Interface changes in a minibinder against a class II aldolase/adducin domain protein

The target was a class II aldolase/adducin N-terminal domain-containing protein from Herpetosiphonaceae. Its site consisted mostly of loops, with a small contribution from helix.

Target sequence: MNFDQEQQYRHEMVQIGRWLYERGWTPSYSGNYSVLLDEQRILTTPTGYCKGLLQPADLIIVDRQGVPLDPQTPLPSSELLMHLAVYAERPDVHACVHAHPPCTIACSIAGIELTQPLLEDIILTLGKIPTVPYARTGTAALGEAIKPFIRDHDALVLDHHGSLTVASSLTKAFHRTEQVEQAATIISTALSMGRLQPLAAEHVADLLAVRRARGGNPKAEPLLPEA

Starting binder, an 80-residue minibinder: DEDEEAIKEIFRMLMSWLERLAQLKKELEEDDDDDDEDSEAKLFDIQAWIEHMAERLLKEAEENFDEEMLEELKEAIKKM

Computed backbone of the complex, before any changes:
Amino acid sequence: MNFDQEQQYRHEMVQIGRWLYERGWTPSYSGNYSVLLDEQRILTTPTGYCKGLLQPADLIIVDRQGVPLDPQTPLPSSELLMHLAVYAERPDVHACVHAHPPCTIACSIAGIELTQPLLEDIILTLGKIPTVPYARTGTAALGEAIKPFIRDHDALVLDHHGSLTVASSLTKAFHRTEQVEQAATIISTALSMGRLQPLAAEHVADLLAVRRARGGNPKAEPLLPEA
Amino acid sequence: DEDEEAIKEIFRMLMSWLERLAQLKKELEEDDDDDDEDSEAKLFDIQAWIEHMAERLLKEAEENFDEEMLEELKEAIKKM
Repeated sequence: MNFDQEQQYRHEMVQIGRWLYERGWTPSYSGNYSVLLDEQRILTTPTGYCKGLLQPADLIIVDRQGVPLDPQTPLPSSELLMHLAVYAERPDVHACVHAHPPCTIACSIAGIELTQPLLEDIILTLGKIPTVPYARTGTAALGEAIKPFIRDHDALVLDHHGSLTVASSLTKAFHRTEQVEQAATIISTALSMGRLQPLAAEHVADLLAVRRARGGNPKAEPLLPEA
Repeated sequence: DEDEEAIKEIFRMLMSWLERLAQLKKELEEDDDDDDEDSEAKLFDIQAWIEHMAERLLKEAEENFDEEMLEELKEAIKKM
């Protein structure tokens, strides 16, 4: 990784922070995200910083254990431990975004799952968005709680807490955060109007066949609705 | 043996980071002008990192049956 490539990652991190903050998904000092620079180095957000105000120099390079390469840098977020668990479980993942999107969190508090086959776009891409049982932030328990889910899913609701999305690039992981919050907004709005009605099983099956043809992981699929 | 020496080097690097975290905690706790929301967030994260690193170092020392590593860790924890 040369200096120019590292600077490109730093500028992308700054831009993602601005988008997350402007959407209201990282209020105050909340949220954290990271990207692999290479097999040994991770670029991540500092604790105690507003993500909408980050500068390229504020971002921290850590090793695979979460230890800063330069001890004079700001302290990384302790939720980086969750990102480290992702990178250990998924070699294909190069970026993690953790945010506090309000409709997503509200759904988890209300017991509303985002797993039903309701949205064509979600069915075709993510498949489903499972909810991880509650685990306290800043503990090893959070990393353990996500492991069974992150093996097969790219977007998770963290019960009573937030979202975690992962991808091969930072911008793609951010767009998956957009999909999660959009799904939560649409589903909660539809539920306030009446009952949720999944697509008919034949239409869901057709969409899942398209997803599989595009290389989608079958283990991430929603259940077919039954009559 | 090369594997044993690599393990000891990793342990010492992690111990150094743990000691730095303990020092940062003390520095933030001694700051008199901190109704600062930055400081509270940093203290929470420092404590989380300390707990994680201490648990990891204890496990590493126990799995390698190294009493010297265990004593070094116990002494570092006492300073916290």

The site comprised target S28 and Y29, T47 and G48, a long stretch from D63 to L81, and T137 and G138. All structures and outcomes here were computed, and no affinity was measured. Each mutant was made from and compared with the baseline, the leading design at that point. Swaps always refer to binder residues.

1. A41W/E51D changed two helix 2 residues at the edge of the interface: A41 grazed target T47 and G48, and E51 grazed target R136. Predicted affinity was essentially unchanged, and the baseline stayed. Neither new side chain held a lasting contact, although binder F44 gained one with target G138. The added bulk at 41 apparently found nothing to fill.

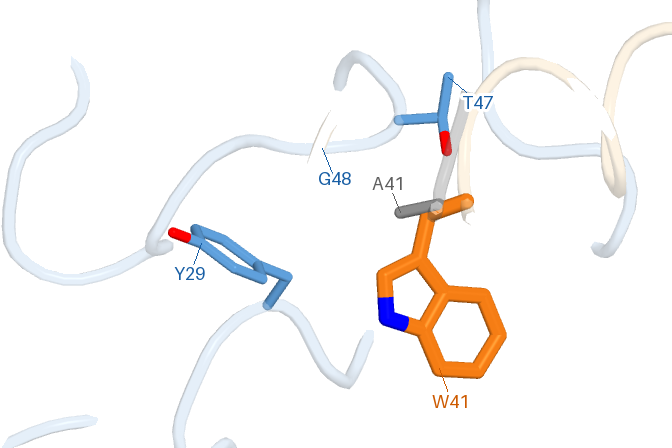
A41W beside target Y29, T47 and G48, with the old side chain gray, the new one orange and target residues blue. Dashes in these pictures mark polar contacts in a single prediction; the description keeps to bonds found in a majority of the models.

2. A48Y/R56S, also in helix 2, replaced an alanine resting against target G138 and an arginine hydrogen-bonded to target Q65. The calculation strongly disfavored the pair and gave no reliable binding arrangement. Tyrosine may have been too large for a spot so close to the target backbone, and serine too short to reach Q65.

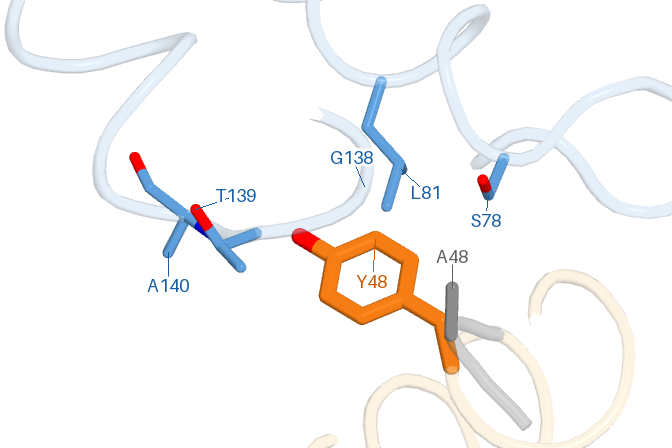
A48Y with target S78, L81, G138, T139 and A140.

3. K42Q/W49K altered K42, which brushed target T47 and L75, and W49, at the center of helix 2's binding face. W49 lay against target G66, L75 through S78, L80 and L81, and hydrogen-bonded to the P76 backbone. The mutant was predicted to bind far worse and could not be placed reliably. Putting a charge into this largely nonpolar pocket was the likelier cause.

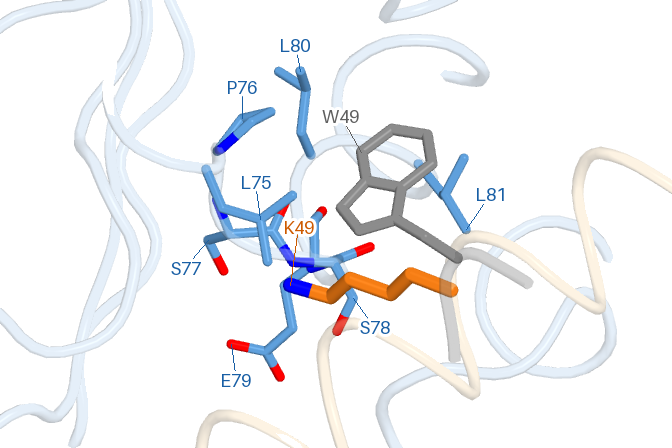
W49K, superimposed on the baseline's pose, with target L75 through L81.

4. E37P/K42Y/E51S replaced E37, which leaned on target Y29, along with the lightly engaged K42 and E51. Predicted affinity fell. The binder shifted, and although Y42 met target T47 and G48, P37 and S51 made no lasting contact. Binder W17 lost target V67, and binder W49 lost target S77. Proline may have disturbed helix 2, but its effect was not isolated.

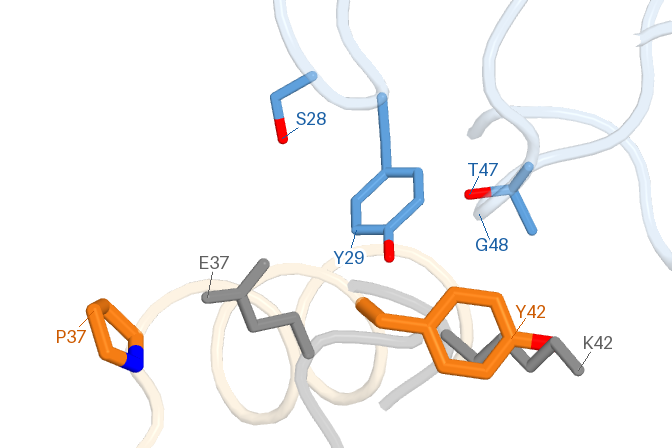
K42Y and E37P with target S28, Y29, T47 and G48.

5. D45N/E51A paired a swap at the peripheral E51 with one at D45, which hydrogen-bonded to target T47 and to both the side chain and backbone of S78. The predicted effect was negative, and the binder's placement became uncertain. Asparagine trades one accepting oxygen for a donor and loses the charge, which probably suited this cluster of target donors less well.

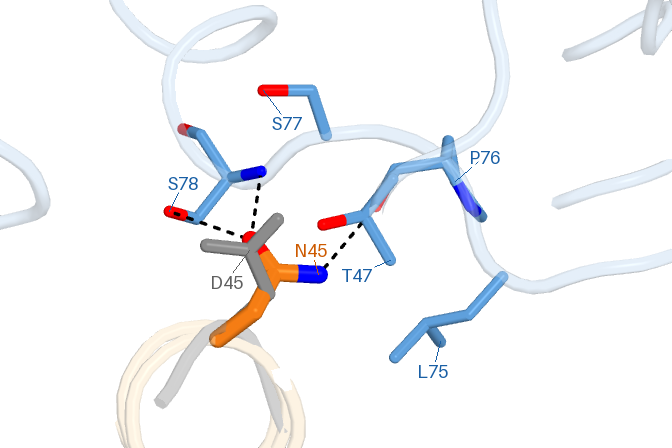
D45N with target T47 and L75 through S78.

6. W17Y/D38N changed helix 1's W17, which covered target V67, P68 and L75, and helix 2's D38, which touched target Y29. The calculation showed no clear preference, so neither swap was kept. Y17 retained V67 and P68, while N38 hydrogen-bonded to the target G48 backbone. Binder F44 also gained target G138, and binder M53 gained V67. The smaller ring seemed adequate for this nonpolar patch.

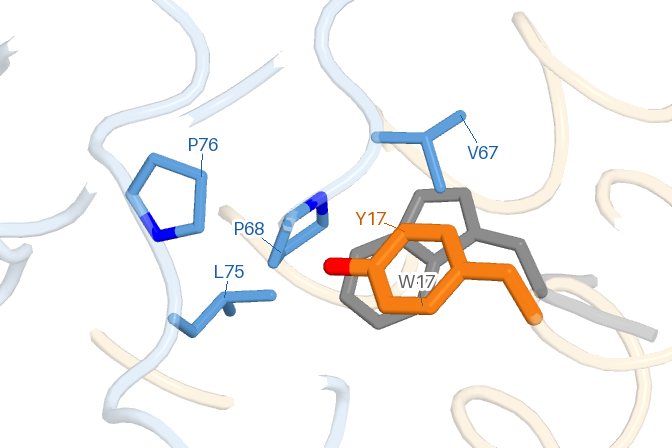
W17Y with target V67, P68, L75 and P76.

7. L21W/E37Y/W49T replaced helix 1's L21, which just reached target L75, the Y29 contact E37, and the pocket residue W49. Predicted affinity dropped sharply, and no dependable complex emerged. A short, polar threonine would probably leave the pocket underfilled, though either new aromatic could also have contributed.

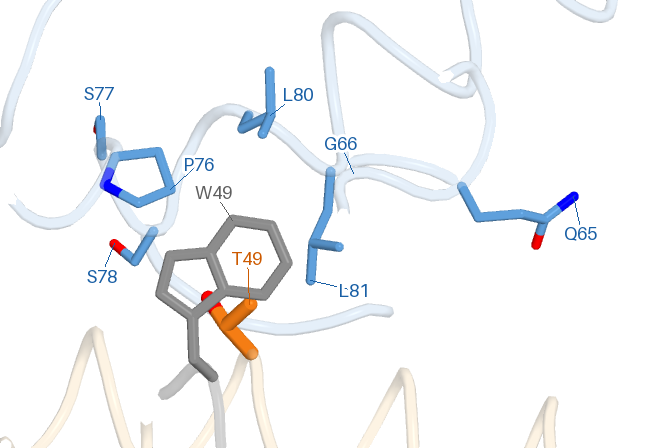
W49T with target Q65, G66, P76, S77, S78, L80 and L81.

8. M13K/M53Y swapped one methionine in each helix, neither in regular contact with the target. This mutant was predicted to bind better and became the baseline. K13 formed a salt bridge with target D63, while Y53 hydrogen-bonded to the target Q65 backbone and rested on V67. Binder W17 also reached target P71. Both idle positions now engaged the same loop, so either or both could explain the gain.

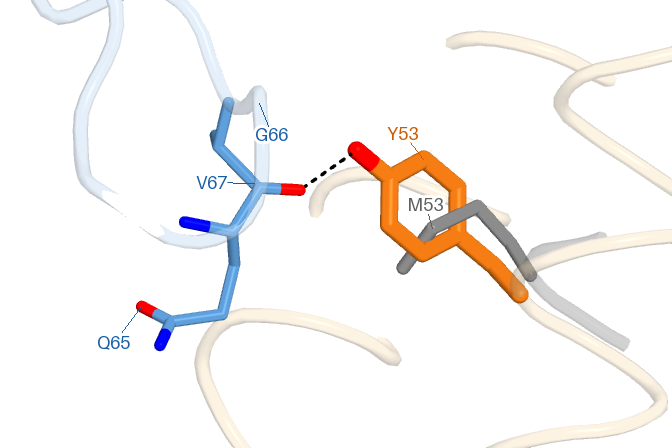
M53Y with target Q65, G66 and V67.

9. D45N/Y53D changed the aspartate bonded to target T47 and S78 and the new tyrosine at target Q65 and V67. The predicted effect was strongly negative, with no trustworthy placement. Beyond the suspected cost of N45, aspartate at 53 would lack tyrosine's reach and its ability to donate a hydrogen bond to a backbone carbonyl.

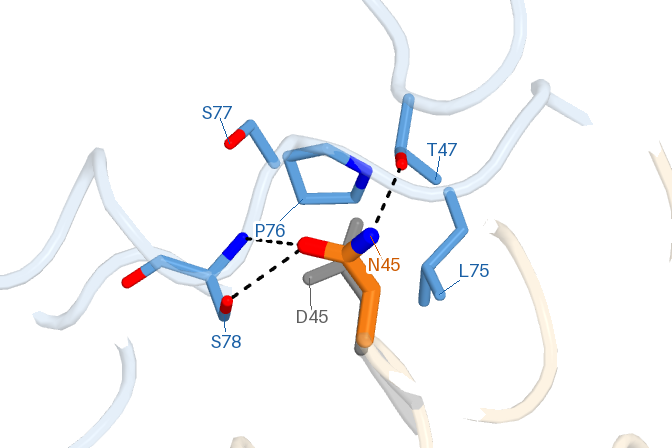
D45N with target T47, L75, P76, S77 and S78.

10. W17Y/W49F reduced both interface tryptophans: W17, then on target V67, P68 and P71, and W49 in the pocket. The calculation favored the pair, and both swaps were carried forward. Y17 kept V67 and P68. F49 kept target L75 through S78 and L81, giving up G66, L80 and the P76 hydrogen bond. Binder F44 gained target G138, and binder D45 lost its contact with S77. Since W17Y had appeared in a neutral mutant, a better fit at 49 was plausible, though the contacts alone did not explain the gain.

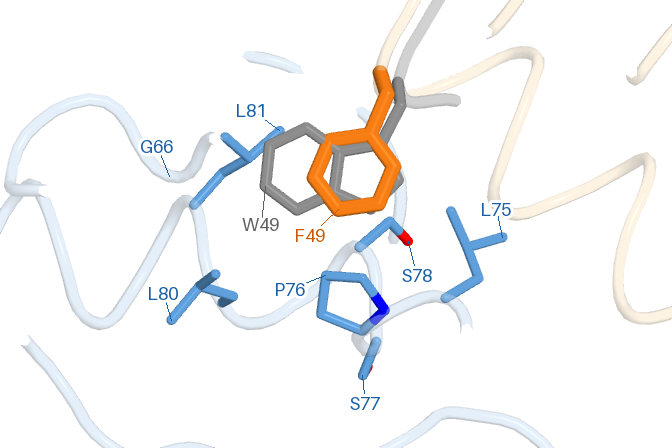
W49F with target G66, L75 through S78, L80 and L81.

11. D45L/F49M/E51K replaced the aspartate at target T47 and S78, the phenylalanine in the pocket, and E51, now grazing target G138. The combination was expected to hurt badly and yielded no convincing complex. Leucine cannot make the side-chain hydrogen bonds of D45, which seemed the likeliest cause. Methionine at 49 could not be judged separately.

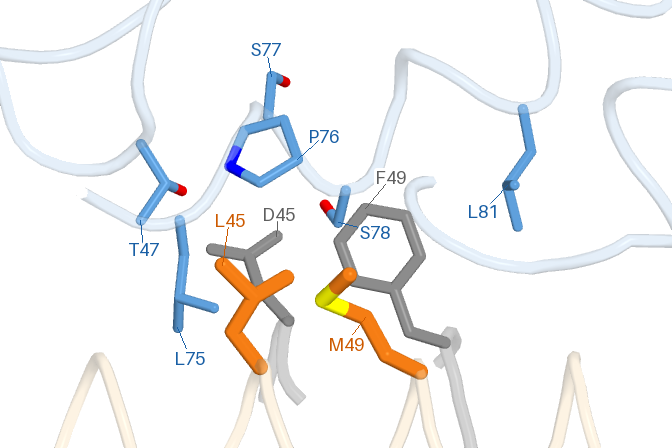
D45L and F49M with target T47, L75 through S78 and L81.

12. L21W/Y53L changed L21, at the edge of target L75, and Y53, by then hydrogen-bonded to the target Q65 and G66 backbone. Predicted affinity fell steeply, and the binder's position was unresolved. Leucine lacks the hydroxyl for those bonds, and tryptophan may have crowded position 21.

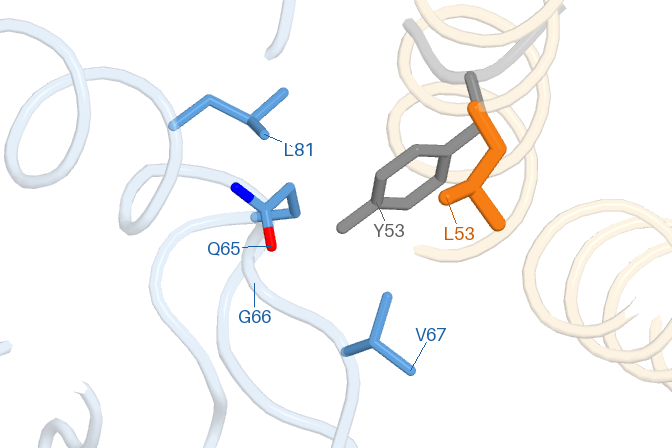
Y53L with target Q65, G66, V67 and L81.

13. A48F/Y53L combined the same tyrosine swap with one at the alanine facing target G138. It was predicted to bind much worse, again without a reliable placement. Both aromatics tried at 48 had accompanied large losses, suggesting little room there, although each came with the removal of a hydrogen-bonding residue.

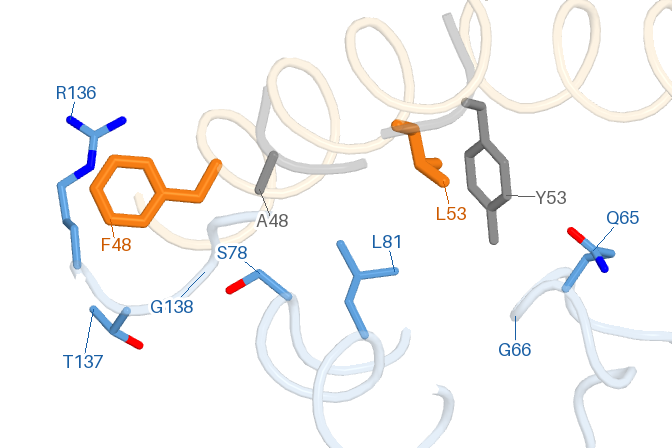
A48F and Y53L with target Q65, G66, S78, L81, R136, T137 and G138.

14. I10D/L24A/F49L changed two helix 1 residues without lasting target contacts, plus F49, which touched target L75 through S78 and L81. Predicted affinity rose, and this became the baseline. D10 hydrogen-bonded to target Q65, A24 grazed L75, and L49 kept P76, S78 and L81. Binder K13 gained target V67, Y17 gained L75, and R20 bonded to the D70 backbone. Binder L14 lost target Q65, F44 lost G138, and Y53 lost its G66 bond. Smaller side chains may have let helix 1 settle against the loop, but no swap could be credited alone.

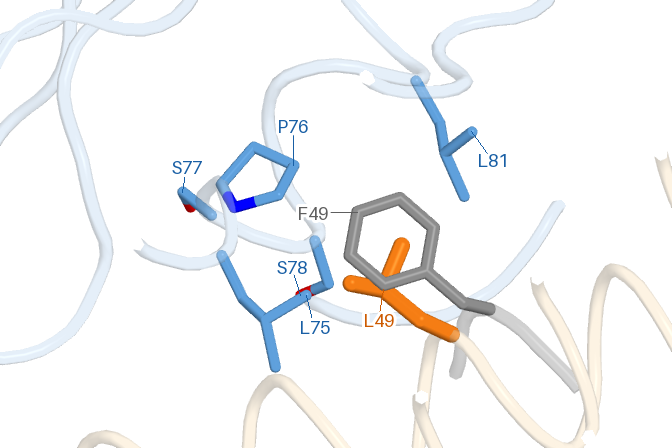
F49L with target L75 through S78 and L81.

15. K13Y/L49Y replaced the lysine paired with target D63 and the leucine against target P76, S78 and L81. The calculation disfavored this heavily. Y13 kept target V67 but offered D63 a hydrogen bond in place of the salt bridge. Y49 added target L75 and S77, including a bond to the S77 backbone. However, binder Y17 lost L75, and binder R20 lost its bonds to the target D70 and T73 backbone. A wider footprint at 49 thus did not make up for what helix 1 lost.

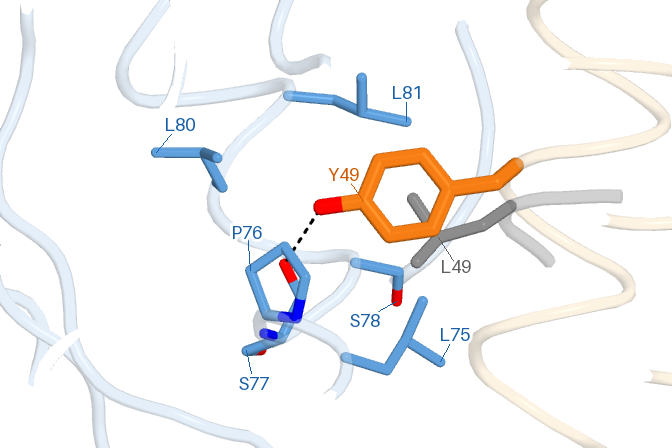
L49Y with target L75 through S78, L80 and L81.

16. K42Q/E60I changed two helix 2 residues: K42, now against target T47 and G48, and E60, clear of the target. The predicted effect was neutral, and the baseline stood. Q42 kept both contacts, I60 made none, and binder R20 lost its bond to target D70. Position 42 apparently did not need a charge, which further implicated W49K in mutant 3.

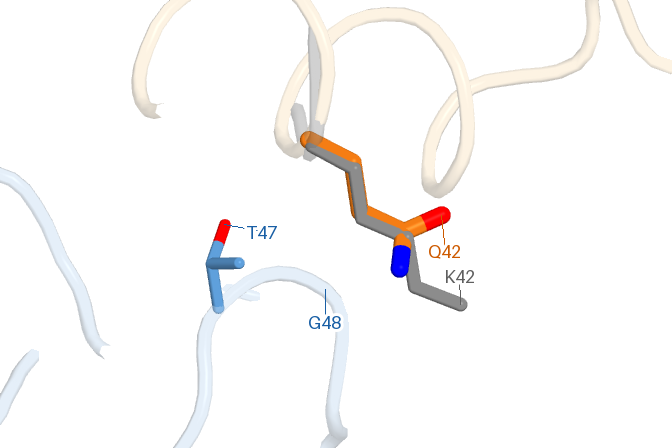
K42Q with target T47 and G48.

17. D38R/A41T/F65E altered D38, against target Y29 and G48, A41, against Y29, and F65, a loop residue with no lasting target contact. Predicted affinity held about level, so the swaps were not kept. R38 and T41 preserved the old contacts, R38 added a bond to the G48 backbone, and E65 remained unengaged. Binder E37 bonded to target S28, and binder F44 regained G138. This edge seemed tolerant even of charge reversal.

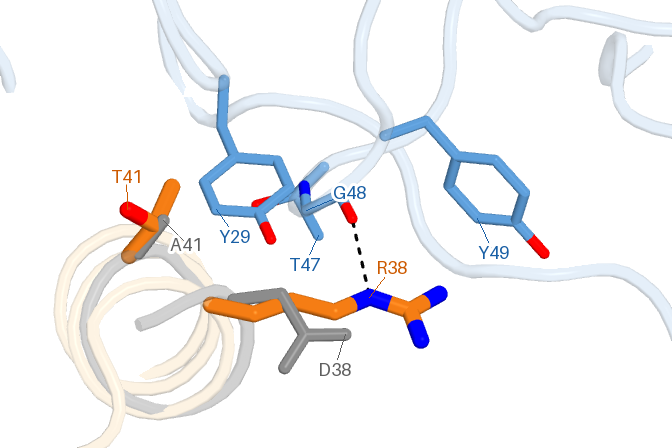
D38R and A41T with target Y29, T47, G48 and Y49.

The best design was mutant 14, which differed from the start by I10D/M13K/W17Y/L24A/W49L/M53Y. It was predicted to bind far better than the starting binder, and its interface was modelled with confidence.

Final binder: DEDEEAIKEDFRKLMSYLERLAQAKKELEEDDDDDDEDSEAKLFDIQALIEHYAERLLKEAEENFDEEMLEELKEAIKKM

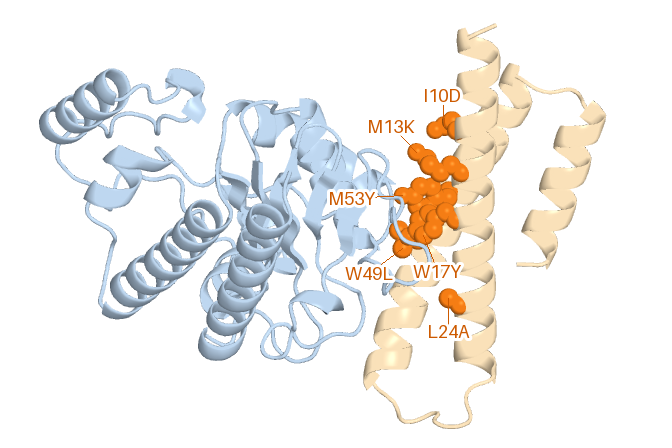
The final complex, with the target pale blue, the binder pale orange and side chains that differ from the start as orange spheres.

The predictions favored a helix 2 with aspartate at 45 for target T47 and S78, and a nonpolar residue at 49 against target P76, S78 and L81, with leucine in the best design. They also favored a small residue at 48 opposite target G138, and tyrosine at 53 and arginine at 56 near target Q65. On helix 1, the favored set was D10 for target Q65, K13 for D63, Y17 over V67, P68 and L75, and R20 along the D70, P71 and T73 backbone. Binder positions 38, 41 and 42 accepted varied side chains with no predicted gain.

The swaps to avoid, judged only in combinations, were any loss of D45 or Y53, aromatics at 48, tryptophan at 21, proline at 37, and lysine, threonine or tyrosine at 49. Overall, the calculation preferred modest nonpolar bulk in the pocket, flanked by polar contacts with the target's long loop.